# Minibinder design against a Rokubacteria phosphotyrosine phosphatase domain

An arginine on the target's C-terminal helix stood out at this site, with acidic and aromatic side chains of the starting binder gathered around it. The target was a phosphotyrosine protein phosphatase I domain-containing protein from unclassified Candidatus Rokubacteria, and the binder was a 66-residue minibinder.

Target sequence: MKVLFVCTENVARSRAAETLFHELQGGSGRHEVRSVGTASHAARRITTRELAWADVIAVMEPRHLDAIRQHWPHHVEKVMVLEILDFFLPDEVELRAALEAKIRKLLERCDRRLTA

Starting binder: MTVVEELDLPDYEVRILRDKEGYYRILYRKKSEKEWKWGPYADTEESARMLIKRANAKGEEPRLSQ

Folding the sequences together gives this model.
């Protein structure tokens, strides 16, 4: 499975999600994972190539879905909204805990589809 | 998938479906049209409701307002 994580700037949430997904699946690399941001100044900017590459597009907030819908409406059916809000900035421990639960669930889904 | 909730909005019929893996997908149809269209996934039913309410409060289609 090819998983793309999306947030605004690709500095915190989507990069943390990518790193955590990679850690949780271990060294096997059985799933490919990338992260991008929707802002013009994002560390790694969202592109048509990245969206086409992905089997699952996991976005942190509804506004990231809106950005995809505006320019690439045909990719919306691959989008999953996780609701990892920007309010976690004061407490990285809670951010990782919220991410871990959602990333483990997503990894389990990806694993089931790999064996199907 | 199993339909877990139906919403009747002014211009849309909307359904929330739960898949076997515990994700929720939005299915919607403009009342002037016959065709149902797939929207995005949410990882909770509450999140799916929020996405629907957000689109409706803005006067937008759940997925195709643009």
């Amino acid at each position: 499975m090819k998983v793309l994580f999306v947030c605004t700037e690709n500095v915190a949430r989507s990069r943390a999600a990518e790193t955590l997904f990679h850690e949780l699946q271990g060294g096997s690399g059985r799933h490919e994972v990338r992260s991008v941001g929707t802002a013009s100044h994002a560390a790694r900017r969202i592109t048509t190539r990245e969206l086409a590459w992905a089997d699952v597009i996991a976005v942190m907030e509804p506004r990231h879905l809106d950005a995809i819908r505006q320019h690439w409406p045909h990719h919306v059916e691959k989008v999953m909204v996780l609701e990892i809000l920007d309010f976690f900035l004061p407490d990285e421990v809670e951010l990782r805990a919220a991410l871990e639960a959602k990333i483990r669930k997503l990894l389990e889904r990806c694993d089931r589809r790999l064996t199907a | 998938m199993t339909v877990v909730e139906e919403l009747d909005l002014p211009d849309y019929e909307v359904r929330i479906l739960r898949d076997k893996e515990g994700y929720y997908r939005i299915l919607y149809r403009k009342k002037s049209e016959k065709e149902w269209k797939w929207g995005p996934y949410a990882d909770t039913e509450e999140s799916a409701r929020m996405l629907i309410k957000r689109a409706n409060a803005k006067g937008e289609e759940p997925r195709l307002s643009q």

All structures and outcomes here were computed, and none was tested at the bench.

That arginine, Arg109, shared a basic stretch with Lys102, Lys105, Arg112 and Arg113. Nearby, binder Tyr41 paired with the target strand running from Val79 to Val81, while the binder's helix lay against target Pro62, Asp66 and Glu83. Each design was made from the running best and compared with it.

## 1. Binder positions 21, 25, 43 and 54

Glu21 to Asp, Arg25 to Ala, Asp43 to Leu and Arg54 to Leu were, in short, predicted to be far worse. Binder Glu21, Asp43 and Arg54 had formed salt bridges with target Arg109 and Arg113, Lys102, and Asp66 respectively, and binder Arg25 had hydrogen-bonded to the backbone of target Glu77. The variant had no reliable placement, and no single mutation could be blamed.

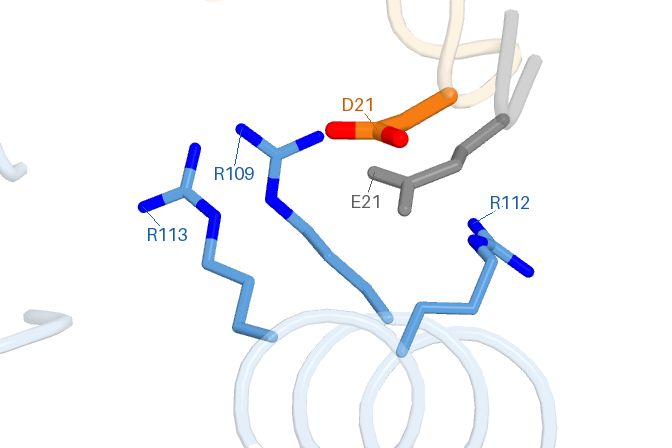
Binder Glu21 to Asp beside target Arg109, Arg112 and Arg113, with the old side chain gray, the new one orange and target residues blue. Here and below, any dashes link polar atoms that lie close in one sampled model; the text counts only contacts that most of the models share.

## 2. Binder positions 43, 54 and 63

Asp43 to Asn, Arg54 to Lys and Arg63 to Glu greatly decreased the binder's predicted affinity. Asn removed the charge that had paired with target Lys102, Lys kept the one facing target Asp66, and Glu reversed a charge that had only grazed target Arg69 and Val76. With no dependable pose, their effects could not be separated.

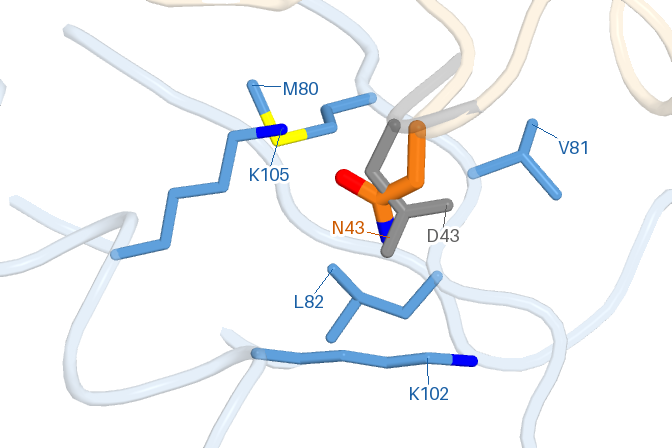
Binder Asp43 to Asn near target Leu82, Lys102 and Lys105.

## 3. Binder position 49

Swapping Arg49 to Lys left a weaker binder in the prediction. This helix residue had made no lasting contact with the target, yet the conservative mutation left the complex uncertain. The contacts did not explain why.

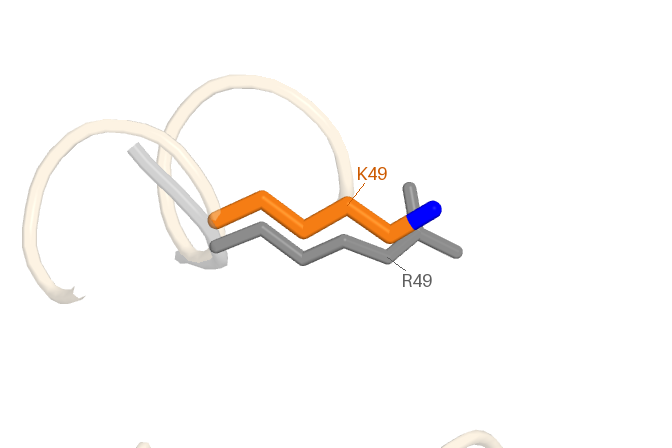
Binder Arg49 to Lys, with no target residue close enough to draw.

## 4. Binder positions 19, 23, 54 and 63

The computed verdict on Asp19 to Ser, Tyr23 to Asp, Arg54 to Lys and Arg63 to Met was much worse. Binder Asp19 had formed a salt bridge with target Arg109. Binder Tyr23 had rested against target Met80, Lys105 and Arg109 while hydrogen-bonding to the Leu106 backbone. Losing that ring was a plausible cost, since Asp could not cover the same surface, but it was not isolated and no convincing pose emerged.

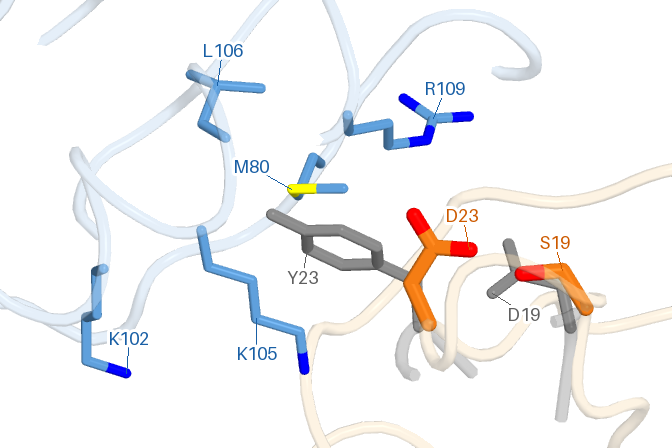
Binder Tyr23 to Asp and Asp19 to Ser near target Met80, Lys105, Leu106 and Arg109.

## 5. Binder position 47

Ser47 to Gly left the binder's modelled affinity about the same. The serine, on the helix, had touched and hydrogen-bonded to target Glu83. Glycine hardly reached that residue, and binder Asp43 now sat near its like charge. The hydrogen bond appeared dispensable, but the mutation was not kept.

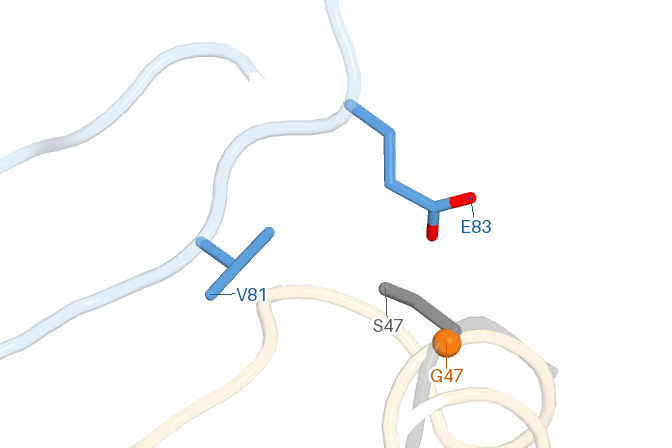
Binder Ser47 to Gly beside target Val81 and Glu83.

## 6. Binder positions 21, 40, 41 and 58

Introducing Glu21 to Gln, Pro40 to Asn, Tyr41 to Asn and Lys58 to Arg gave a far weaker predicted binder, which could not be placed reliably. Binder Pro40 had nestled against target Leu65, Val76 and Val79, and Tyr41 against target Met80. Small polar amides probably suited this greasy patch poorly. However, Gln21 also gave up the charge facing the target's arginines, and position 58 had brushed target Asp66, so the cause stayed open.

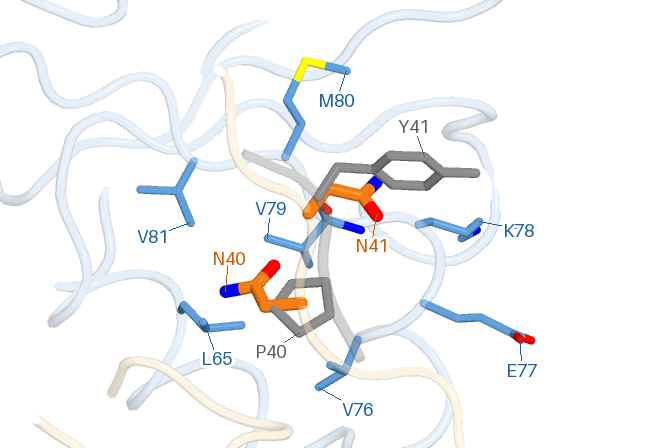
Binder Tyr41 to Asn and Pro40 to Asn, laid onto the earlier design's pose, near target Leu65, Val76, Val79, Met80 and Val81.

## 7. Binder position 43

Asp43 to Leu, on its own, came out far worse in the prediction. The loop aspartate had made a salt bridge with target Lys102 and a backbone hydrogen bond to target Lys105. Leucine could not form the salt bridge, and the variant lacked a trustworthy pose. Whether charge or shape was responsible was unclear.

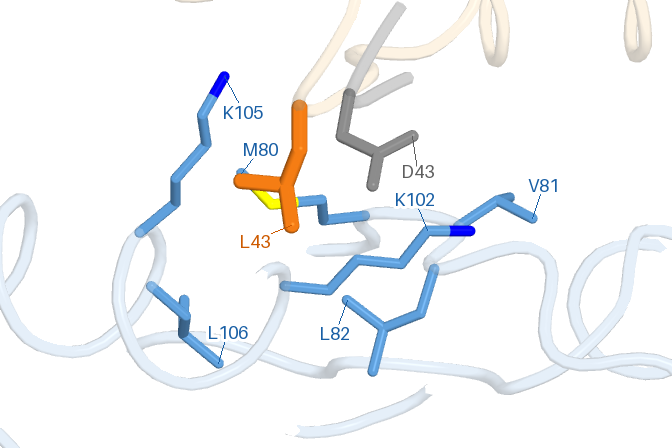
Binder Asp43 to Leu near target Leu82, Lys102, Lys105 and Leu106.

## 8. Binder positions 19, 40, 43 and 63

Asp19 to Ala, Pro40 to Leu, Asp43 to Glu and Arg63 to Ile sharply lowered the computed affinity and left the pose unresolved. Ala19 could not pair with target Arg109, and Leu40 changed the shape offered to the target's hydrophobic patch. Keeping a negative charge at binder position 43 was not enough to preserve this combination.

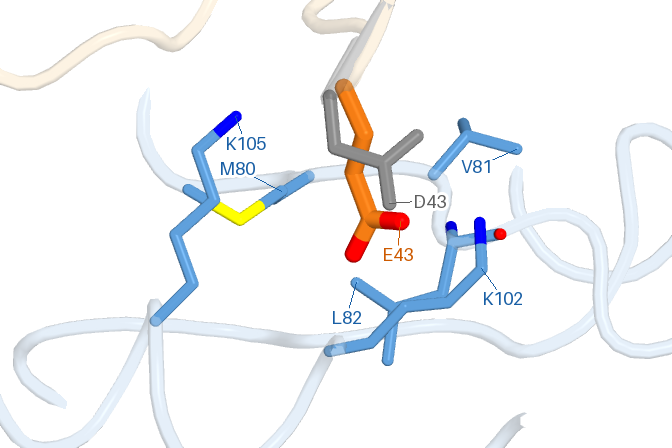
Binder Asp43 to Glu, laid onto the earlier design's pose, near target Leu82, Lys102 and Lys105.

## 9. Binder positions 25, 39 and 63

With Arg25 to Lys, Gly39 to Ile and Arg63 to Ser, the binder was expected to bind more weakly. Arg25 had bonded to the backbone of target Glu77, while Gly39 and Arg63 had only skimmed the target. A branched side chain in place of glycine might have crowded the binder's pairing strand, but the pose was too uncertain to tell.

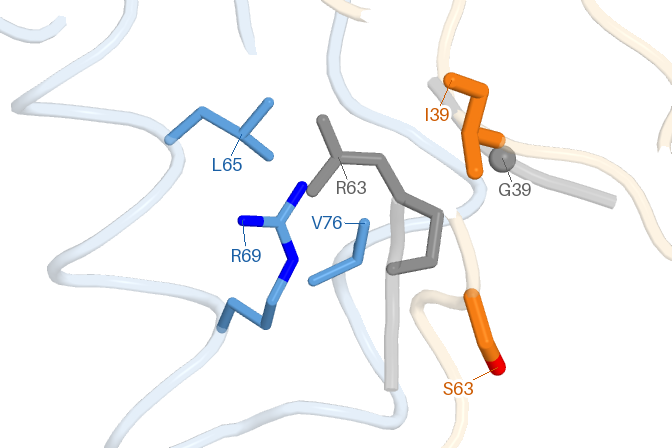
Binder Arg63 to Ser and Gly39 to Ile, with target Leu65, Arg69 and Val76.

## 10. Binder position 54

In a word, the prediction for Arg54 to Leu was better. The arginine had leaned on target Pro62 and formed a salt bridge with Asp66, and leucine kept only the proline contact. A compact nonpolar side chain that favors helices probably suited the proline ring, while the exposed salt bridge may have been worth little. This design became the running best.

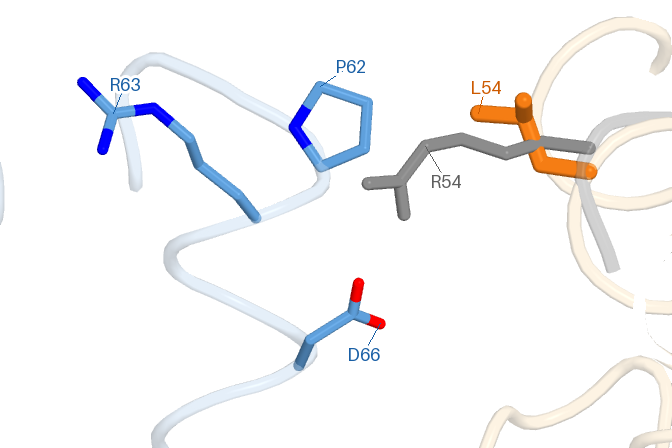
Binder Arg54 to Leu beside target Pro62, Arg63 and Asp66.

## 11. Binder position 42

Ala42 to Asp cut the binder's predicted affinity steeply. The alanine had lightly touched target Val81, next to the paired backbones. No reliable pose remained, possibly because a carboxylate was hard to accommodate so near a hydrophobic residue and the acidic target Glu83.

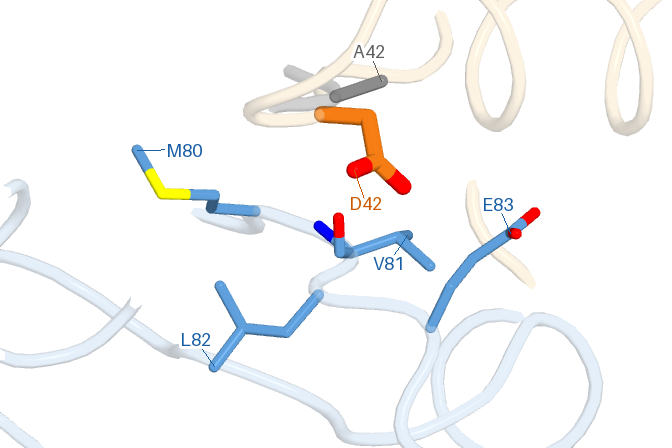
Binder Ala42 to Asp, laid onto the earlier design's pose, near target Met80, Val81, Leu82 and Glu83.

## 12. Binder position 60

Swapping Glu60 to Phe produced a much stronger binder in the model. This loop glutamate had paired with target Arg69 at the start but had no stable contact in the running best. Phe60 made a backbone hydrogen bond to Arg69. Further along, binder Pro62 settled against target Gln70 and Pro73, and binder Arg63 gained a backbone hydrogen bond to Gln70. The benefit therefore seemed to come from repositioning the tail, as no packing by the ring itself was seen. The mutation was carried forward.

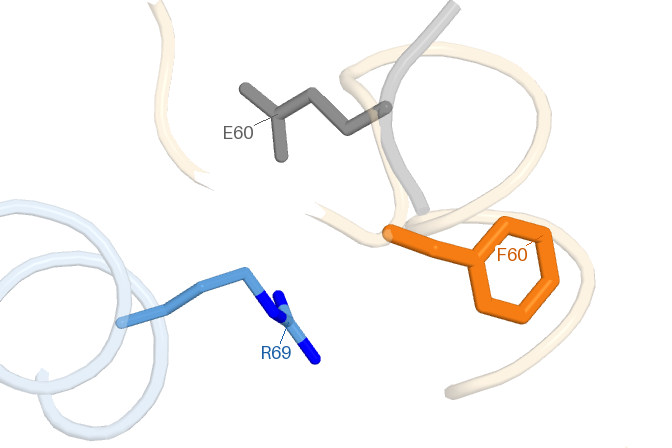
Binder Glu60 to Phe near target Arg69, with the old binder laid onto the new pose.

## 13. Binder positions 20, 21, 50 and 63

Taken together, Lys20 to Glu, Glu21 to Asp, Met50 to Asn and Arg63 to Asn were predicted to be better. Binder Asp21 kept the salt bridges to target Arg109 and Arg113 and added one to Arg112. Glu20 made no lasting contact, though it made the loop more acidic opposite those arginines.

Binder Asn50 lost most of methionine's contact with target Pro62 and Glu83, while binder Ser47 gained packing against Glu83. Asn63 dropped the bond to target Gln70. Better charge matching was a plausible but unisolated reason for the gain, and all four mutations were kept.

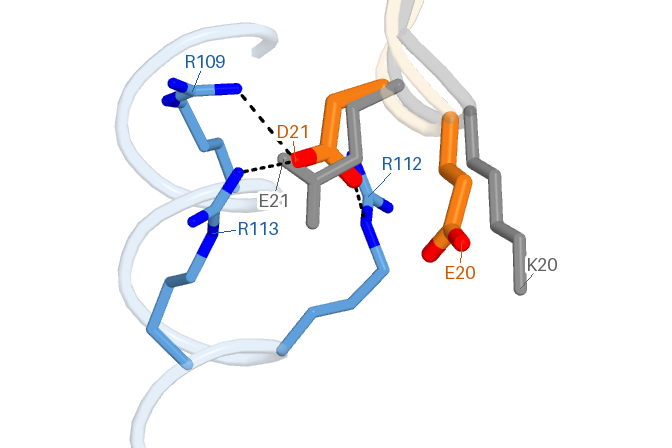
Binder Glu21 to Asp and Lys20 to Glu facing target Arg109, Arg112 and Arg113.

## 14. Binder position 42

On the new running best, Ala42 to Asp greatly reduced the modelled affinity. Where alanine had brushed target Val81, aspartate sat close to the like charge of target Glu83. Binder Pro40 also lost its contact with target Val76. This suggested that repulsion disturbed the seating of the strand, which would fit design 11 too.

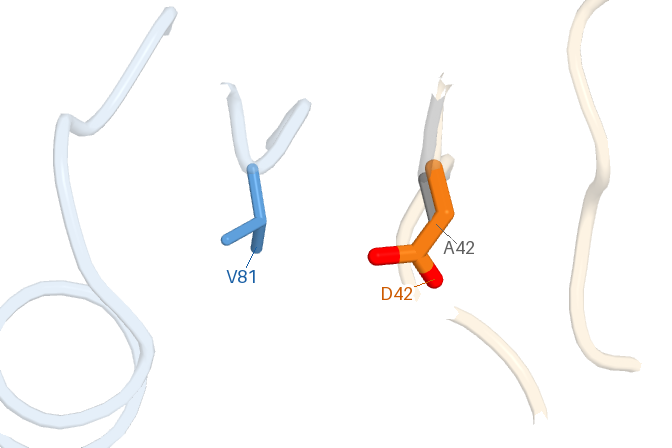
Binder Ala42 to Asp beside target Val81.

## 15. Binder positions 6, 50, 54 and 60

Glu6 to Lys, Asn50 to Gln, Leu54 to Lys and Phe60 to Leu left a binder predicted to be weaker. Position 6 stayed off the interface, and the other three let go of the target: Gln50 of Pro62 and Glu83, Lys54 of Pro62, and Leu60 of Arg69. Binder Pro62 also left target Pro73, although binder Asp43 gained contact with target Leu82. Replacing two previously helpful residues probably contributed, in unknown shares.

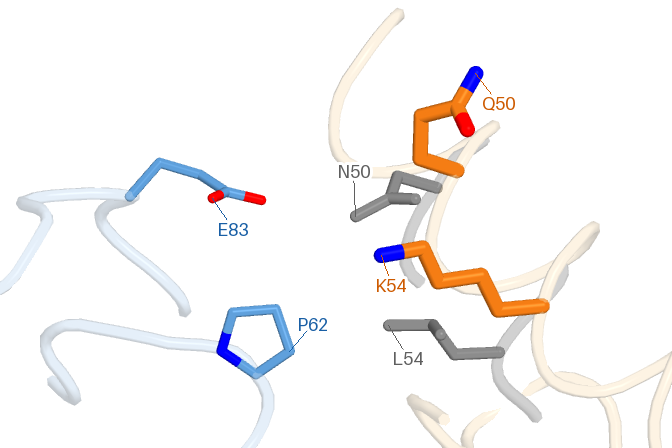
Binder Leu54 to Lys and Asn50 to Gln near target Pro62 and Glu83.

## 16. Binder position 25

Arg25 to Lys was best summed up as roughly neutral in the prediction. Lysine kept the hydrogen bond to the backbone of target Glu77, so either basic donor seemed adequate. Binder Tyr41, Asp43 and Pro62 picked up contacts with target Arg109, Leu82 and Arg69 respectively, without clear benefit. The running best retained arginine.

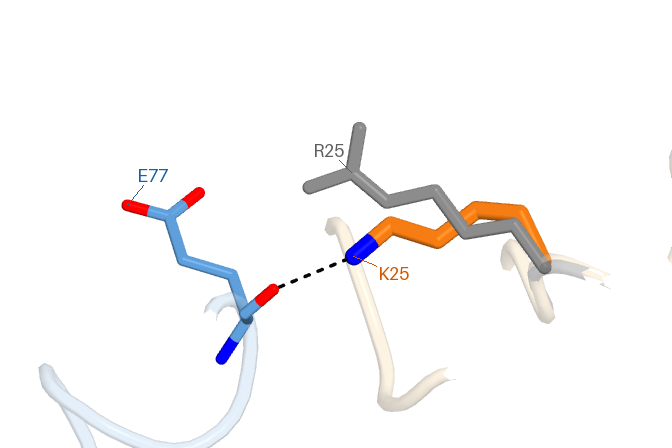
Binder Arg25 to Lys beside target Glu77.

## 17. Binder positions 7, 42 and 49

Leu7 to Tyr, Ala42 to Asp and Arg49 to Lys caused a large drop in computed affinity. Positions 7 and 49 had no sustained target contact before or after. Binder Asp42 again traded a light touch on target Val81 for closeness to Glu83. Its effect alone made it the likeliest cause, although Lys49 had also been unfavorable in design 3.

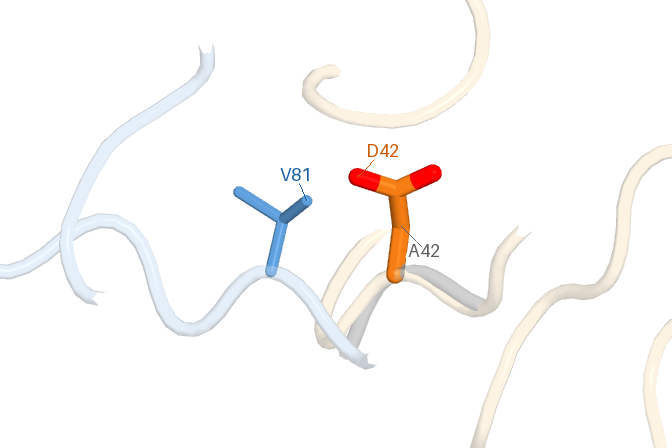
Binder Ala42 to Asp next to target Val81.

## 18. Binder positions 22, 38 and 43

Swapping in Gly22 to Glu, Trp38 to Phe and Asp43 to Ile gave a stronger predicted binder, and all three were kept. Binder Glu22 retained the backbone hydrogen bond to target Lys105, and Phe38, like tryptophan, only skimmed target Glu77. Ile43 exchanged the Lys102 salt bridge and Lys105 backbone bond for packing against target Leu82, Glu83 and Lys102.

Binder Tyr41 gained a hydrogen bond to target Arg109, while Asp21 stopped packing on Arg112. In the tail, binder Pro62 moved from target Pro73 to Arg69, and Asn63 bonded to the backbone of target Gln70.

Since Leu43 had fared badly in design 7, hydrophobicity alone could not explain the result. Isoleucine's branching, the changed background or the added acid at position 22 might each have mattered.

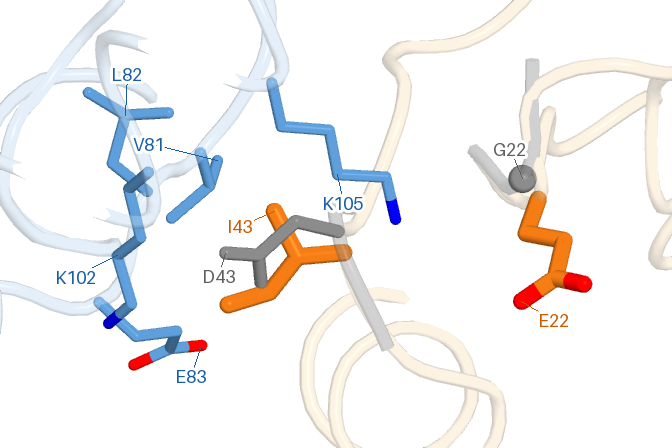
Binder Asp43 to Ile and Gly22 to Glu near target Leu82, Glu83, Lys102 and Lys105.

## What the predictions favored

Design 18 was the best overall, with a confidently modelled interface and a far better predicted result than the start. It combined the mutations from designs 10, 12, 13 and 18.

Final binder: MTVVEELDLPDYEVRILRDEDEYYRILYRKKSEKEWKFGPYAITEESARNLIKLANAKGFEPNLSQ

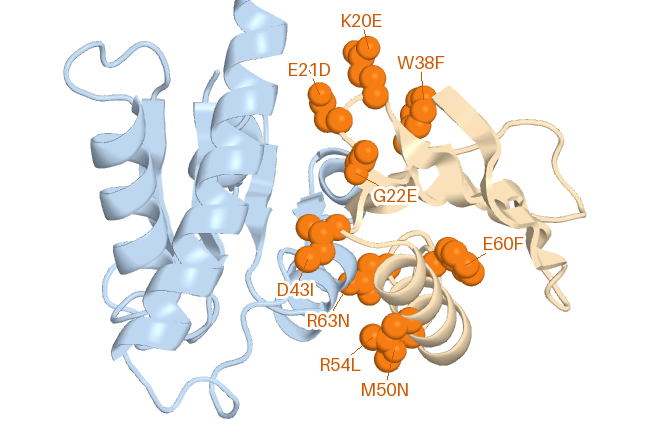
The final complex, with the target pale blue, the binder pale orange and side chains that differ from the start as orange spheres.

At the center, the predictions favored a binder strand paired with target Val79 and Val81, with binder Pro40, Tyr41, Tyr23 and Leu51 covering the surrounding nonpolar surface. The target's basic helix was matched by acids at binder positions 19 and 21. These preferences rested on contacts and combined mutations only.

Single mutations gave firmer support to Leu54 against target Pro62 and to Phe60 in the tail near target Arg69. Binder position 25 accepted Arg or Lys for the Glu77 backbone, and position 47 tolerated losing its hydroxyl. Position 43 depended on context, with Ile favored only in combination and Leu disfavored alone.

The predictions argued against Lys49, for unexplained reasons, and against designs that stripped the tyrosines from the core. Most consistently, they favored keeping a small, uncharged alanine at binder position 42 and avoiding an aspartate there, close to target Glu83.